The binder covered a surface where helices, strands and loops meet on an HxlR family transcriptional regulator from the Terrabacteria group.

Target sequence (possibly a single domain): MPILCALNQDGTTRYNELKRKIRGITNTMLASSLKELEEDGLICRKQYMEMPVRVEYALTDLCSDLMPILRQLAHWGIQVQESE

Starting nanobody (VHH): QVQLQESGGGLVQPGSSLRLSCAASGFDFEDYNMHWVRQAPGKGPEWVSIINSDGTETNYATSVKGRFSISRDNPSKTLYLQMNSLRPEDSAVYYCARSSDVYADYEYYDAAEAYRGQGTQVTVSS

Backbone model:
Amino acid sequence: MPILCALNQDGTTRYNELKRKIRGITNTMLASSLKELEEDGLICRKQYMEMPVRVEYALTDLCSDLMPILRQLAHWGIQVQESE
Amino acid sequence: QVQLQESGGGLVQPGSSLRLSCAASGFDFEDYNMHWVRQAPGKGPEWVSIINSDGTETNYATSVKGRFSISRDNPSKTLYLQMNSLRPEDSAVYYCARSSDVYADYEYYDAAEAYRGQGTQVTVSS
């Protein structure tokens, strides 16, 4: 969820920038999450064969259409938690 | 476990050619970008070249561009470095290295330390 929110807010974002934006995330956690999101069709990956290699991510059109729904689900979850 | 074994080094004269090989095992070689790095005595490691997972894109350090050619053969899990027009400043231990993964930026020094072989010595001397 934090990954999708960051990409929705900032657009195309470099891997290292995503890592800085998500407090406490490790390389292993971020890379595995990005793999799952790509496999699910929610993000696109672009590799640039520079030195060092640069990798960028962006939301797919599918995921951009889903973001309002995902935000409503996150908001509902907070409200349920607060009403306990 | 990741295993990389370099070979093909030797003592050669300036202007000569060498072809280095790197045999890979313990991981799905075809899924990873691969690198050559080199380290001269008393110096830090210097990256040499990179090739992407299917071999369609390559890049080189400016010091070797036009003289060195990286290639890979995924069925045999082997990485190559063709070195032409060798110079004394190319003398170093050459290591092959695997990227940490394809989803993250390659941080040259960290990846080269974590996933590299024992190296092969190349000495260019008259």
């Amino acid at each position: 969820m934090p990954i999708l929110c960051a990409l929705n807010q900032d657009g195309t974002t470099r891997y290292n920038e995503l890592k800085r934006k998500i407090r406490g995330i490790t390389n292993t956690m971020l890379a595995s999450s990005l793999k799952e999101l790509e496999e699910d069709g929610l993000i696109c990956r672009k590799q640039y064969m520079e030195m060092p290699v640069r990798v960028e991510y962006a939301l797919t059109d599918l995921c951009s259409d889903l973001m309002p729904i995902l935000r409503q689900l996150a908001h509902w979850g907070i409200q349920v938690q607060e009403s306990e | 476990q990741v295993q990389l074994q370099e070979s093909g080094g030797g003592l050669v004269q300036p202007g000569s050619s060498l072809r280095l090989s790197c045999a890979a095992s313990g991981f799905d070689f075809e899924d990873y970008n691969m690198h050559w790095v080199r380290q001269a005595p008393g110096k830090g490691p210097e990256w040499v070249s990179i090739i992407n997972s299917d071999g369609t894109e390559t890049n080189y350090a400016t010091s070797v561009k036009g003289r060195f050619s990286i290639s890979r053969d995924n069925p045999s899990k082997t990485l190559y470095l063709q070195m032409n027009s060798l110079r004394p400043e190319d003398s170093a231990v050459y290591y092959c290295a695997r990227s940490s993964d394809v989803y993250a930026d390659y941080e040259y020094y960290d990846a080269a330390e974590a996933y590299r072989g024992q190296g092969t010595q190349v000495t260019v001397s008259s």

On this target surface, helices supplied Y15, N16, A31, L34, K35 and E38, strands supplied R45, Q47, V55 and Y57, and loops supplied R14 and M49 through V53. Nanobody positions are numbered sequentially, not by an antibody scheme. Every structure and outcome was computed, and nothing was measured in a lab. Each mutant was made from, and compared with, the best design so far, called the reference.

## Mutant 1: D101F

D101F, in the binder's CDR3 loop, was predicted to bind worse than the starting design. An aromatic ring replaced a negative charge, but neither design could be placed reliably on the target, so no contact explained the result.

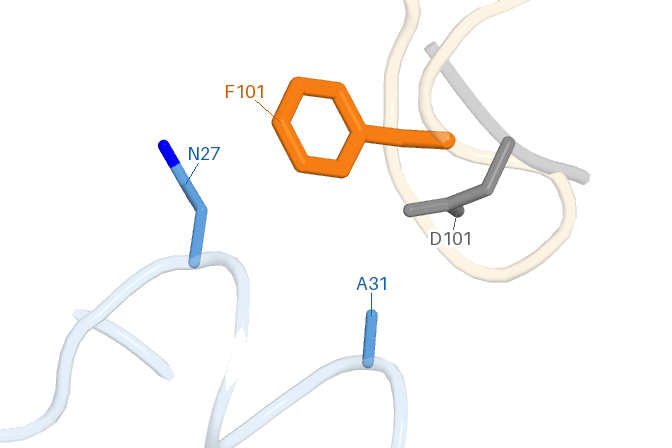
D101F, with the old side chain in gray, the new one in orange, and target N27 and A31 in blue. These views use one predicted model apiece and draw its polar contacts as dashes; the discussion ignores those that don't recur across predictions.

## Mutant 2: CDR2 and CDR3

N59W in CDR2, with Y103Q, A104L and Y108M in CDR3, gave worse predicted binding. CDR2 gained a large ring and CDR3 lost two, with no dependable binding position before or after.

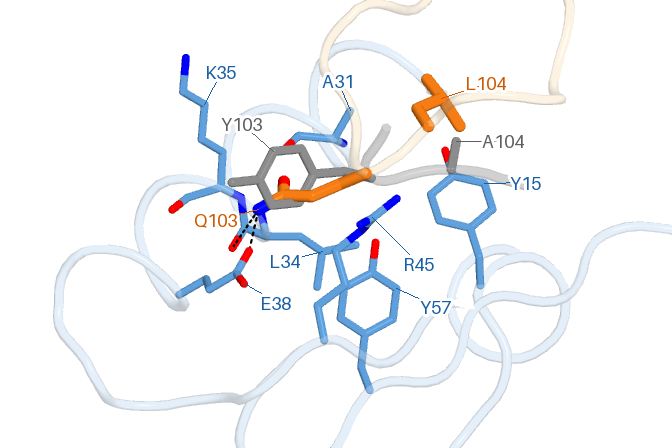
Y103Q and A104L, with target Y15, L34, E38 and Y57.

## Mutant 3: Four CDR3 positions

The combination Y103M, A104K, D105S and Y108I was also predicted to bind worse. It made CDR3 more positive and less aromatic, and the binder's placement stayed uncertain.

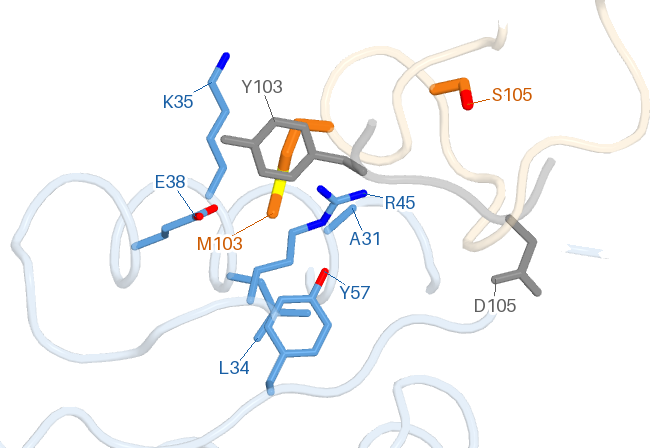
Y103M and D105S near target L34, E38 and Y57, with the old binder overlaid on the new pose.

## Mutant 4: D105I

With D105I alone, predicted binding worsened. Isoleucine removed a charge and a hydrogen-bonding group from CDR3, but no reliable complex showed whether either mattered.

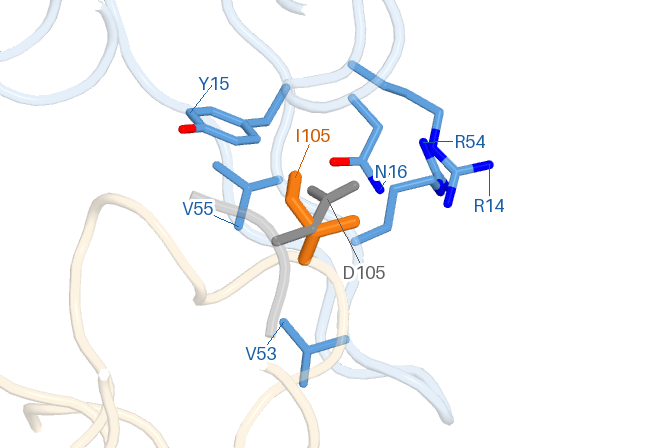
D105I, with target R14, Y15, N16 and V55.

## Mutant 5: Y103M

Y103M by itself was predicted to bind worse. A flexible, nonpolar chain replaced the tyrosine ring and hydroxyl, and the interface remained undefined.

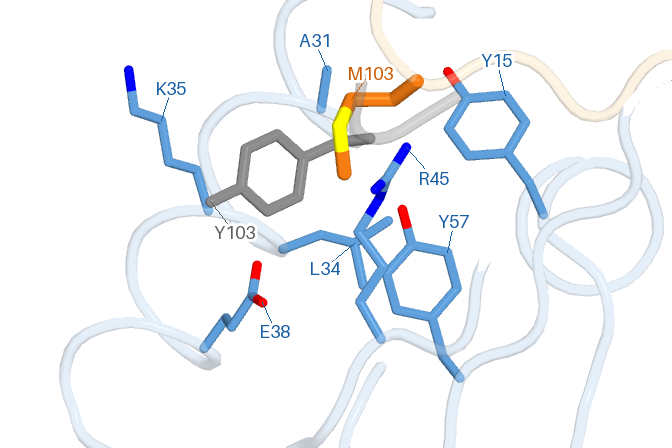
Y103M, with target A31, L34, E38 and Y57.

## Mutant 6: S99D

S99D worsened predicted binding as well. It added a negative charge at the base of CDR3, in a binder that still had no settled position.

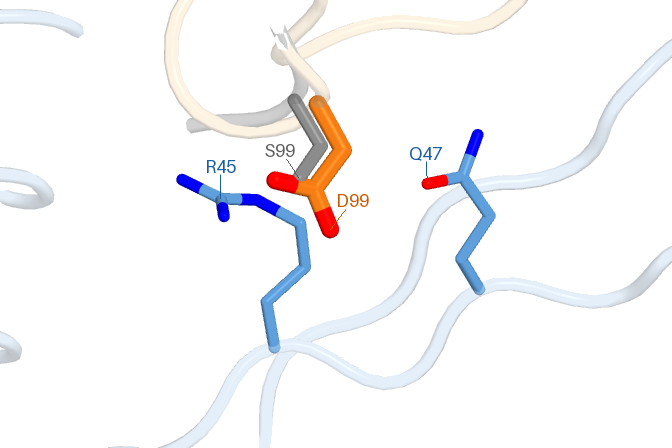
S99D near target R45 and Q47, with the old binder overlaid on the new pose.

## Mutant 7: CDR2 and CDR3

A mutant carrying I50W in CDR2 and V102Q, Y103W and D105L in CDR3 was predicted to bind worse. The added bulk produced no convincing complex, and the starting design remained the reference.

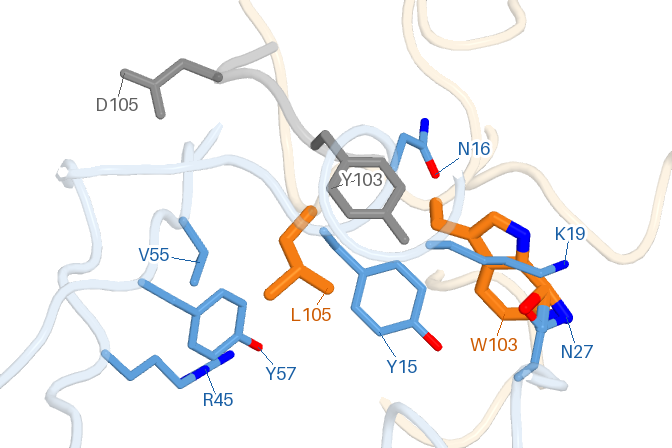
Y103W and D105L near target Y15, N16 and Y57, with the old binder overlaid on the new pose.

## Mutant 8: Four CDR3 positions

Together, V102P, Y106H, Y108N and A111L gave better predicted binding, and the binder now took up a defined position. The backbone of its P102 hydrogen-bonded to target R45. Its H106 rested against target V53, and their backbones shared a hydrogen bond. Binder N108 and L111 made no consistent contact.

Proline may have stiffened CDR3 in a suitable shape, and histidine may have fitted where tyrosine was too large, but the credit could not be divided here. All four mutations were carried forward.

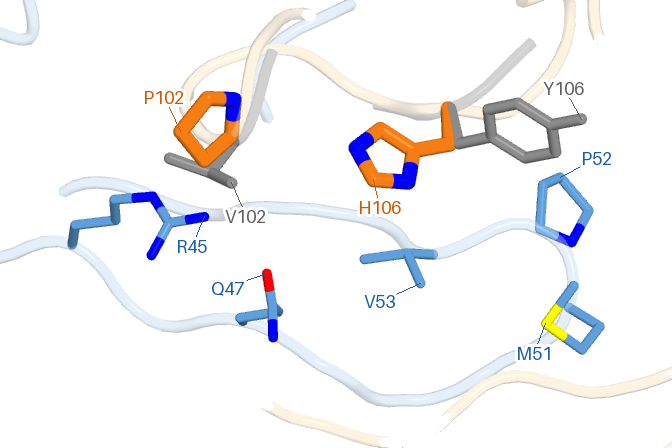
V102P and Y106H, with target R45, Q47 and V53.

## Mutant 9: CDR2 and CDR3

E57D, A104K, D105S and E107R made predicted binding far worse, and the defined placement was lost. In the reference, binder E57 in CDR2 lay against target M49, and binder A104 against target Y15. Binder D105 formed a salt bridge with target R14, and both D105 and E107 hydrogen-bonded to target N16. Turning this acidic stretch positive beside an arginine plausibly caused repulsion, though no mutation was isolated.

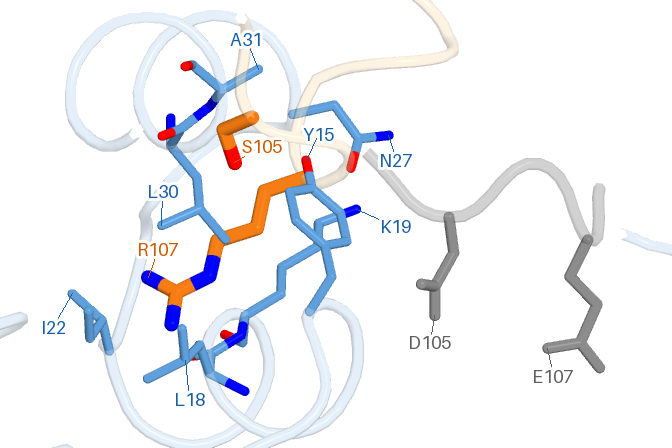
D105S and E107R near target Y15, K19 and N27, with the mutant overlaid on the earlier pose.

## Mutant 10: S99D

On the new reference, S99D was predicted to bind far better, and it was kept. Serine had made no regular contact, and aspartate only grazed target V53. Elsewhere, binder H106 gained contact with target V55. Binder Y103 lost a backbone hydrogen bond to target Y57, while binder A104 and D105 eased away from target Y15 and R14, respectively.

So little direct contact suggested an indirect effect, perhaps on the shape of CDR3. The same mutation had been unfavorable in mutant 6, so its value depended on the surrounding loop.

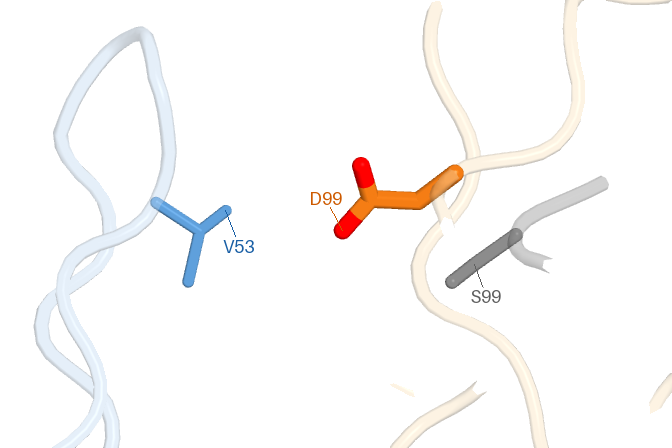
S99D, with target V53.

## Mutant 11: Four CDR3 positions

Predicted binding was far worse with Y103D, H106Y, E107D and A112P, and no reliable complex remained. Binder Y103 had nestled among target A31, L34, K35, E38, R45 and Y57, hydrogen-bonding to E38. Aspartate would fill less of that pocket and bring like charges together. Binder H106 had met target V53 and V55, and binder E107 had formed a salt bridge with target R14, so several losses could have contributed.

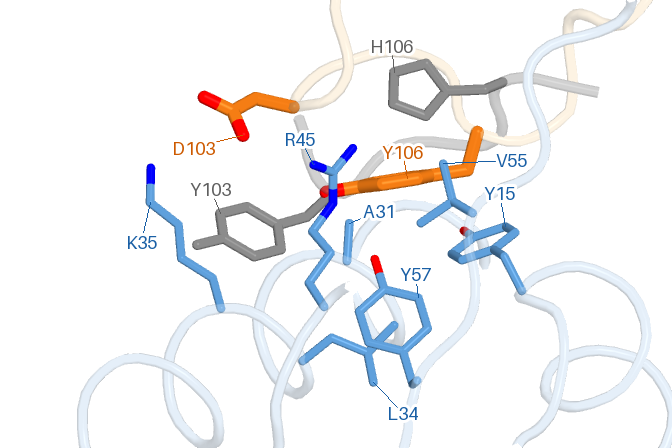
Y103D and H106Y, with target L34, R45, V55 and Y57.

## Mutant 12: CDR2 and CDR3

The set I51M, P102E, Y103L and D105G was predicted to bind far worse, with its position unresolved. Binder I51 had only brushed target M49. The CDR3 mutations seemed likelier causes, since they removed the proline's rigidity, the tyrosine's hydrogen bond to target E38 and the aspartate that bonded to target N16.

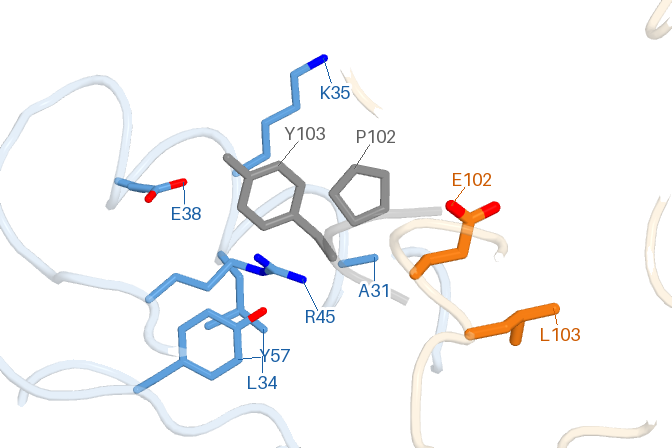
Y103L and P102E near target E38, R45 and Y57, with the mutant overlaid on the earlier pose.

## Mutant 13: CDR2 and CDR3

I50L, N59P, D105I and N108Q led to far worse predicted binding and an uncertain placement. Binder I50 and N59 had both leaned on target M49, with N59 hydrogen-bonding to its backbone, which a proline side chain cannot do. Isoleucine likewise could not replace the polar link from binder D105 to target N16, a residue that binder N108 had scarcely reached. Either loop could have been responsible.

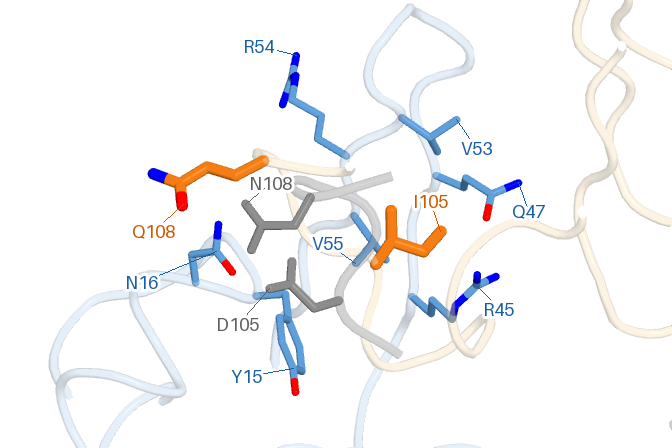
D105I and N108Q, with target Y15, N16 and V55.

## Mutant 14: H106Y

H106Y alone was predicted to bind far worse. Histidine had sat snugly against target V53 and V55, whereas tyrosine merely skimmed P52 and V53, suggesting that the larger ring did not fit. The contacts that binder Y103 and A104 had lost in mutant 10 returned, and binder D105 formed a salt bridge with target R14, yet these gains did not compensate.

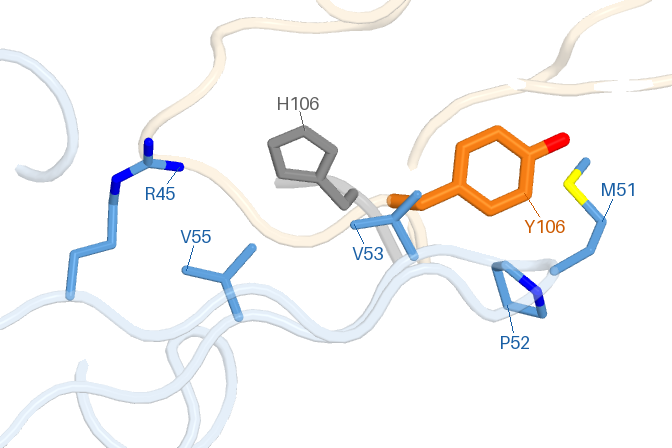
H106Y, with target P52, V53 and V55.

## Mutant 15: Four CDR3 positions

With P102Y, A104G, H106Y and D110Y, the binder was predicted to bind far worse and could no longer be placed reliably. H106Y, already costly alone, may have been enough. Replacing binder P102 could also have disturbed its backbone bond to target R45, while binder A104 and D110 had little or no contact to lose.

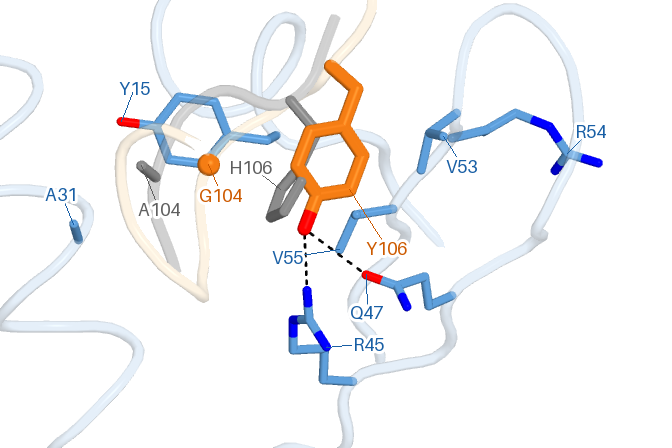
H106Y and A104G, with target Y15, A31, V53 and V55.

## Mutant 16: Y109W

Y109W left predicted binding about the same and was not kept. Both rings lay against target M51, consistent with methionine's ability to mold itself to aromatic faces. Binder H35 lost its packing with target M51, as did binder E107 with target N16, at no evident net cost.

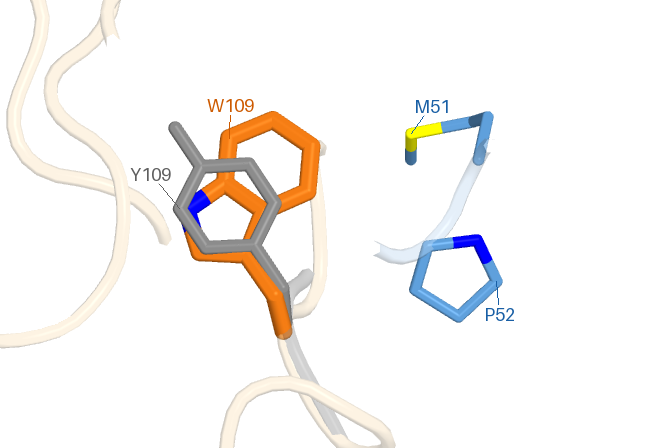
Y109W, with target M51 and P52.

## Mutant 17: A104G

A104G by itself was predicted to bind better and became the reference. Glycine, like alanine, made only glancing contact with target Y15 and A31. However, binder E107 now pressed against target R14 and hydrogen-bonded to the backbone of target Y15 and N16. Glycine's backbone freedom may have let the loop settle closer. In mutant 15, the accompanying mutations had hidden any such benefit.

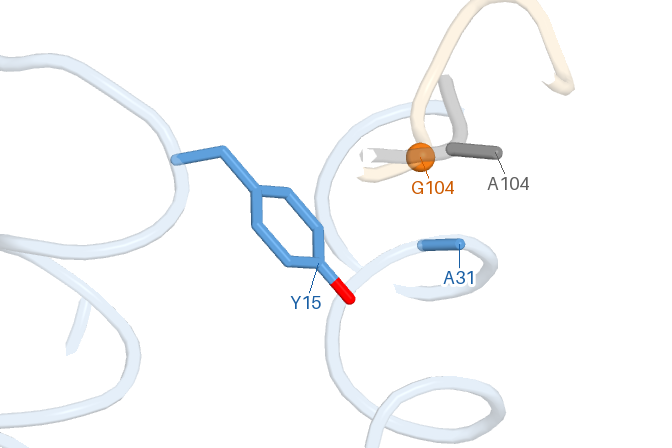
A104G, with target Y15 and A31.

## Mutant 18: Y103M

Y103M made predicted binding far worse and left the binder without a defined position. Tyrosine had spanned the gap between the target helix bearing A31, L34, K35 and E38 and strand residues R45 and Y57. Methionine offered neither a flat ring nor a hydroxyl for E38, so nonpolar bulk alone appeared insufficient.

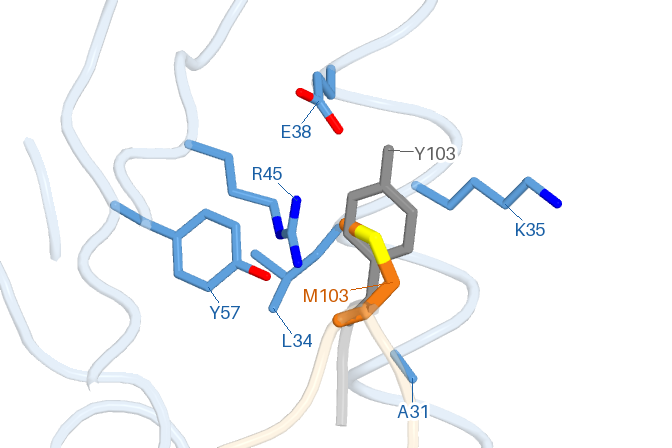
Y103M, with target A31, L34, K35, E38, R45 and Y57.

## Mutant 19: Y103R

Y103R was also predicted to bind far worse, again with no trustworthy complex. Arginine could in principle pair with target E38, but the pocket also held positive K35 and R45 and nonpolar L34. A neutral ring with a polar tip probably suited that mixture better.

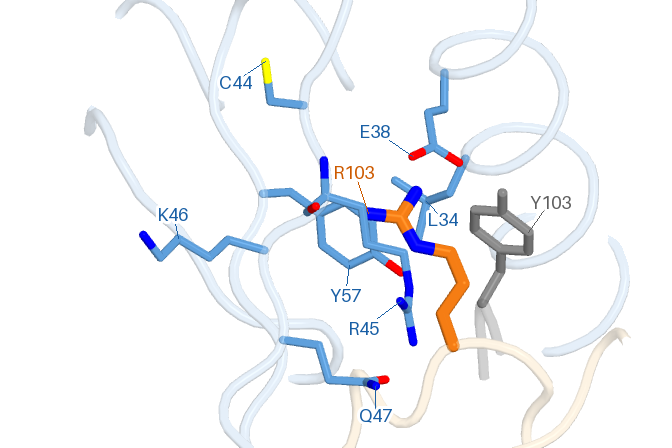
Y103R near target L34, E38, R45 and Y57, with the mutant overlaid on the earlier pose.

## What the target favored

The best design was mutant 17, predicted to bind far better than the start and with a confidently modelled interface. It carried S99D, V102P, A104G, Y106H, Y108N and A111L.

Final sequence: QVQLQESGGGLVQPGSSLRLSCAASGFDFEDYNMHWVRQAPGKGPEWVSIINSDGTETNYATSVKGRFSISRDNPSKTLYLQMNSLRPEDSAVYYCARDSDPYGDHENYDLAEAYRGQGTQVTVSS

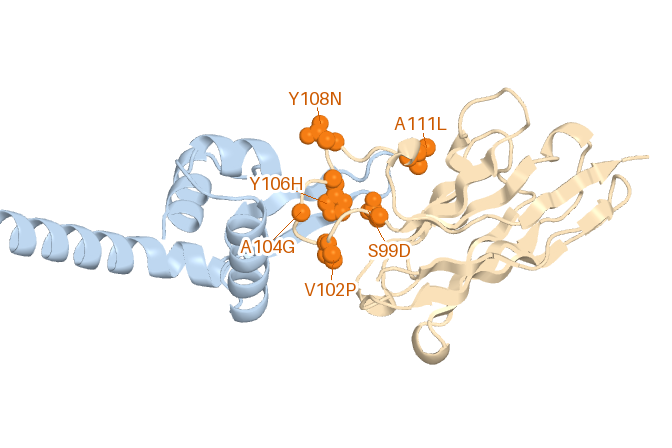
The final complex, with the target pale blue, the binder pale orange and the side chains changed from the start as orange spheres.

The predictions favored an interface led by CDR3. Single mutations gave the clearest support to tyrosine at binder position 103, filling the pocket and bonding to target E38, and to histidine at 106, against target V53 and V55. Acidic binder D105 and E107 suited the target's R14, Y15 and N16 patch, though that evidence came mostly from combined mutations. Binder G104 and, in the remodelled loop, D99 seemed to help through loop shape, perhaps with P102, whose backbone met target R45.

Around this core, binder I50, N52 and E57 surrounded target M49, and binder N59 bonded to its backbone. Binder W47, Y109 and L111 gave target M51 a hydrophobic seat, where tryptophan at 109 was tolerated, and binder N33 hydrogen-bonded to target Q47.

The predictions argued against replacing binder Y103, restoring tyrosine at 106, or using combinations that stripped the acids from 105 and 107 or put positive charge beside target R14.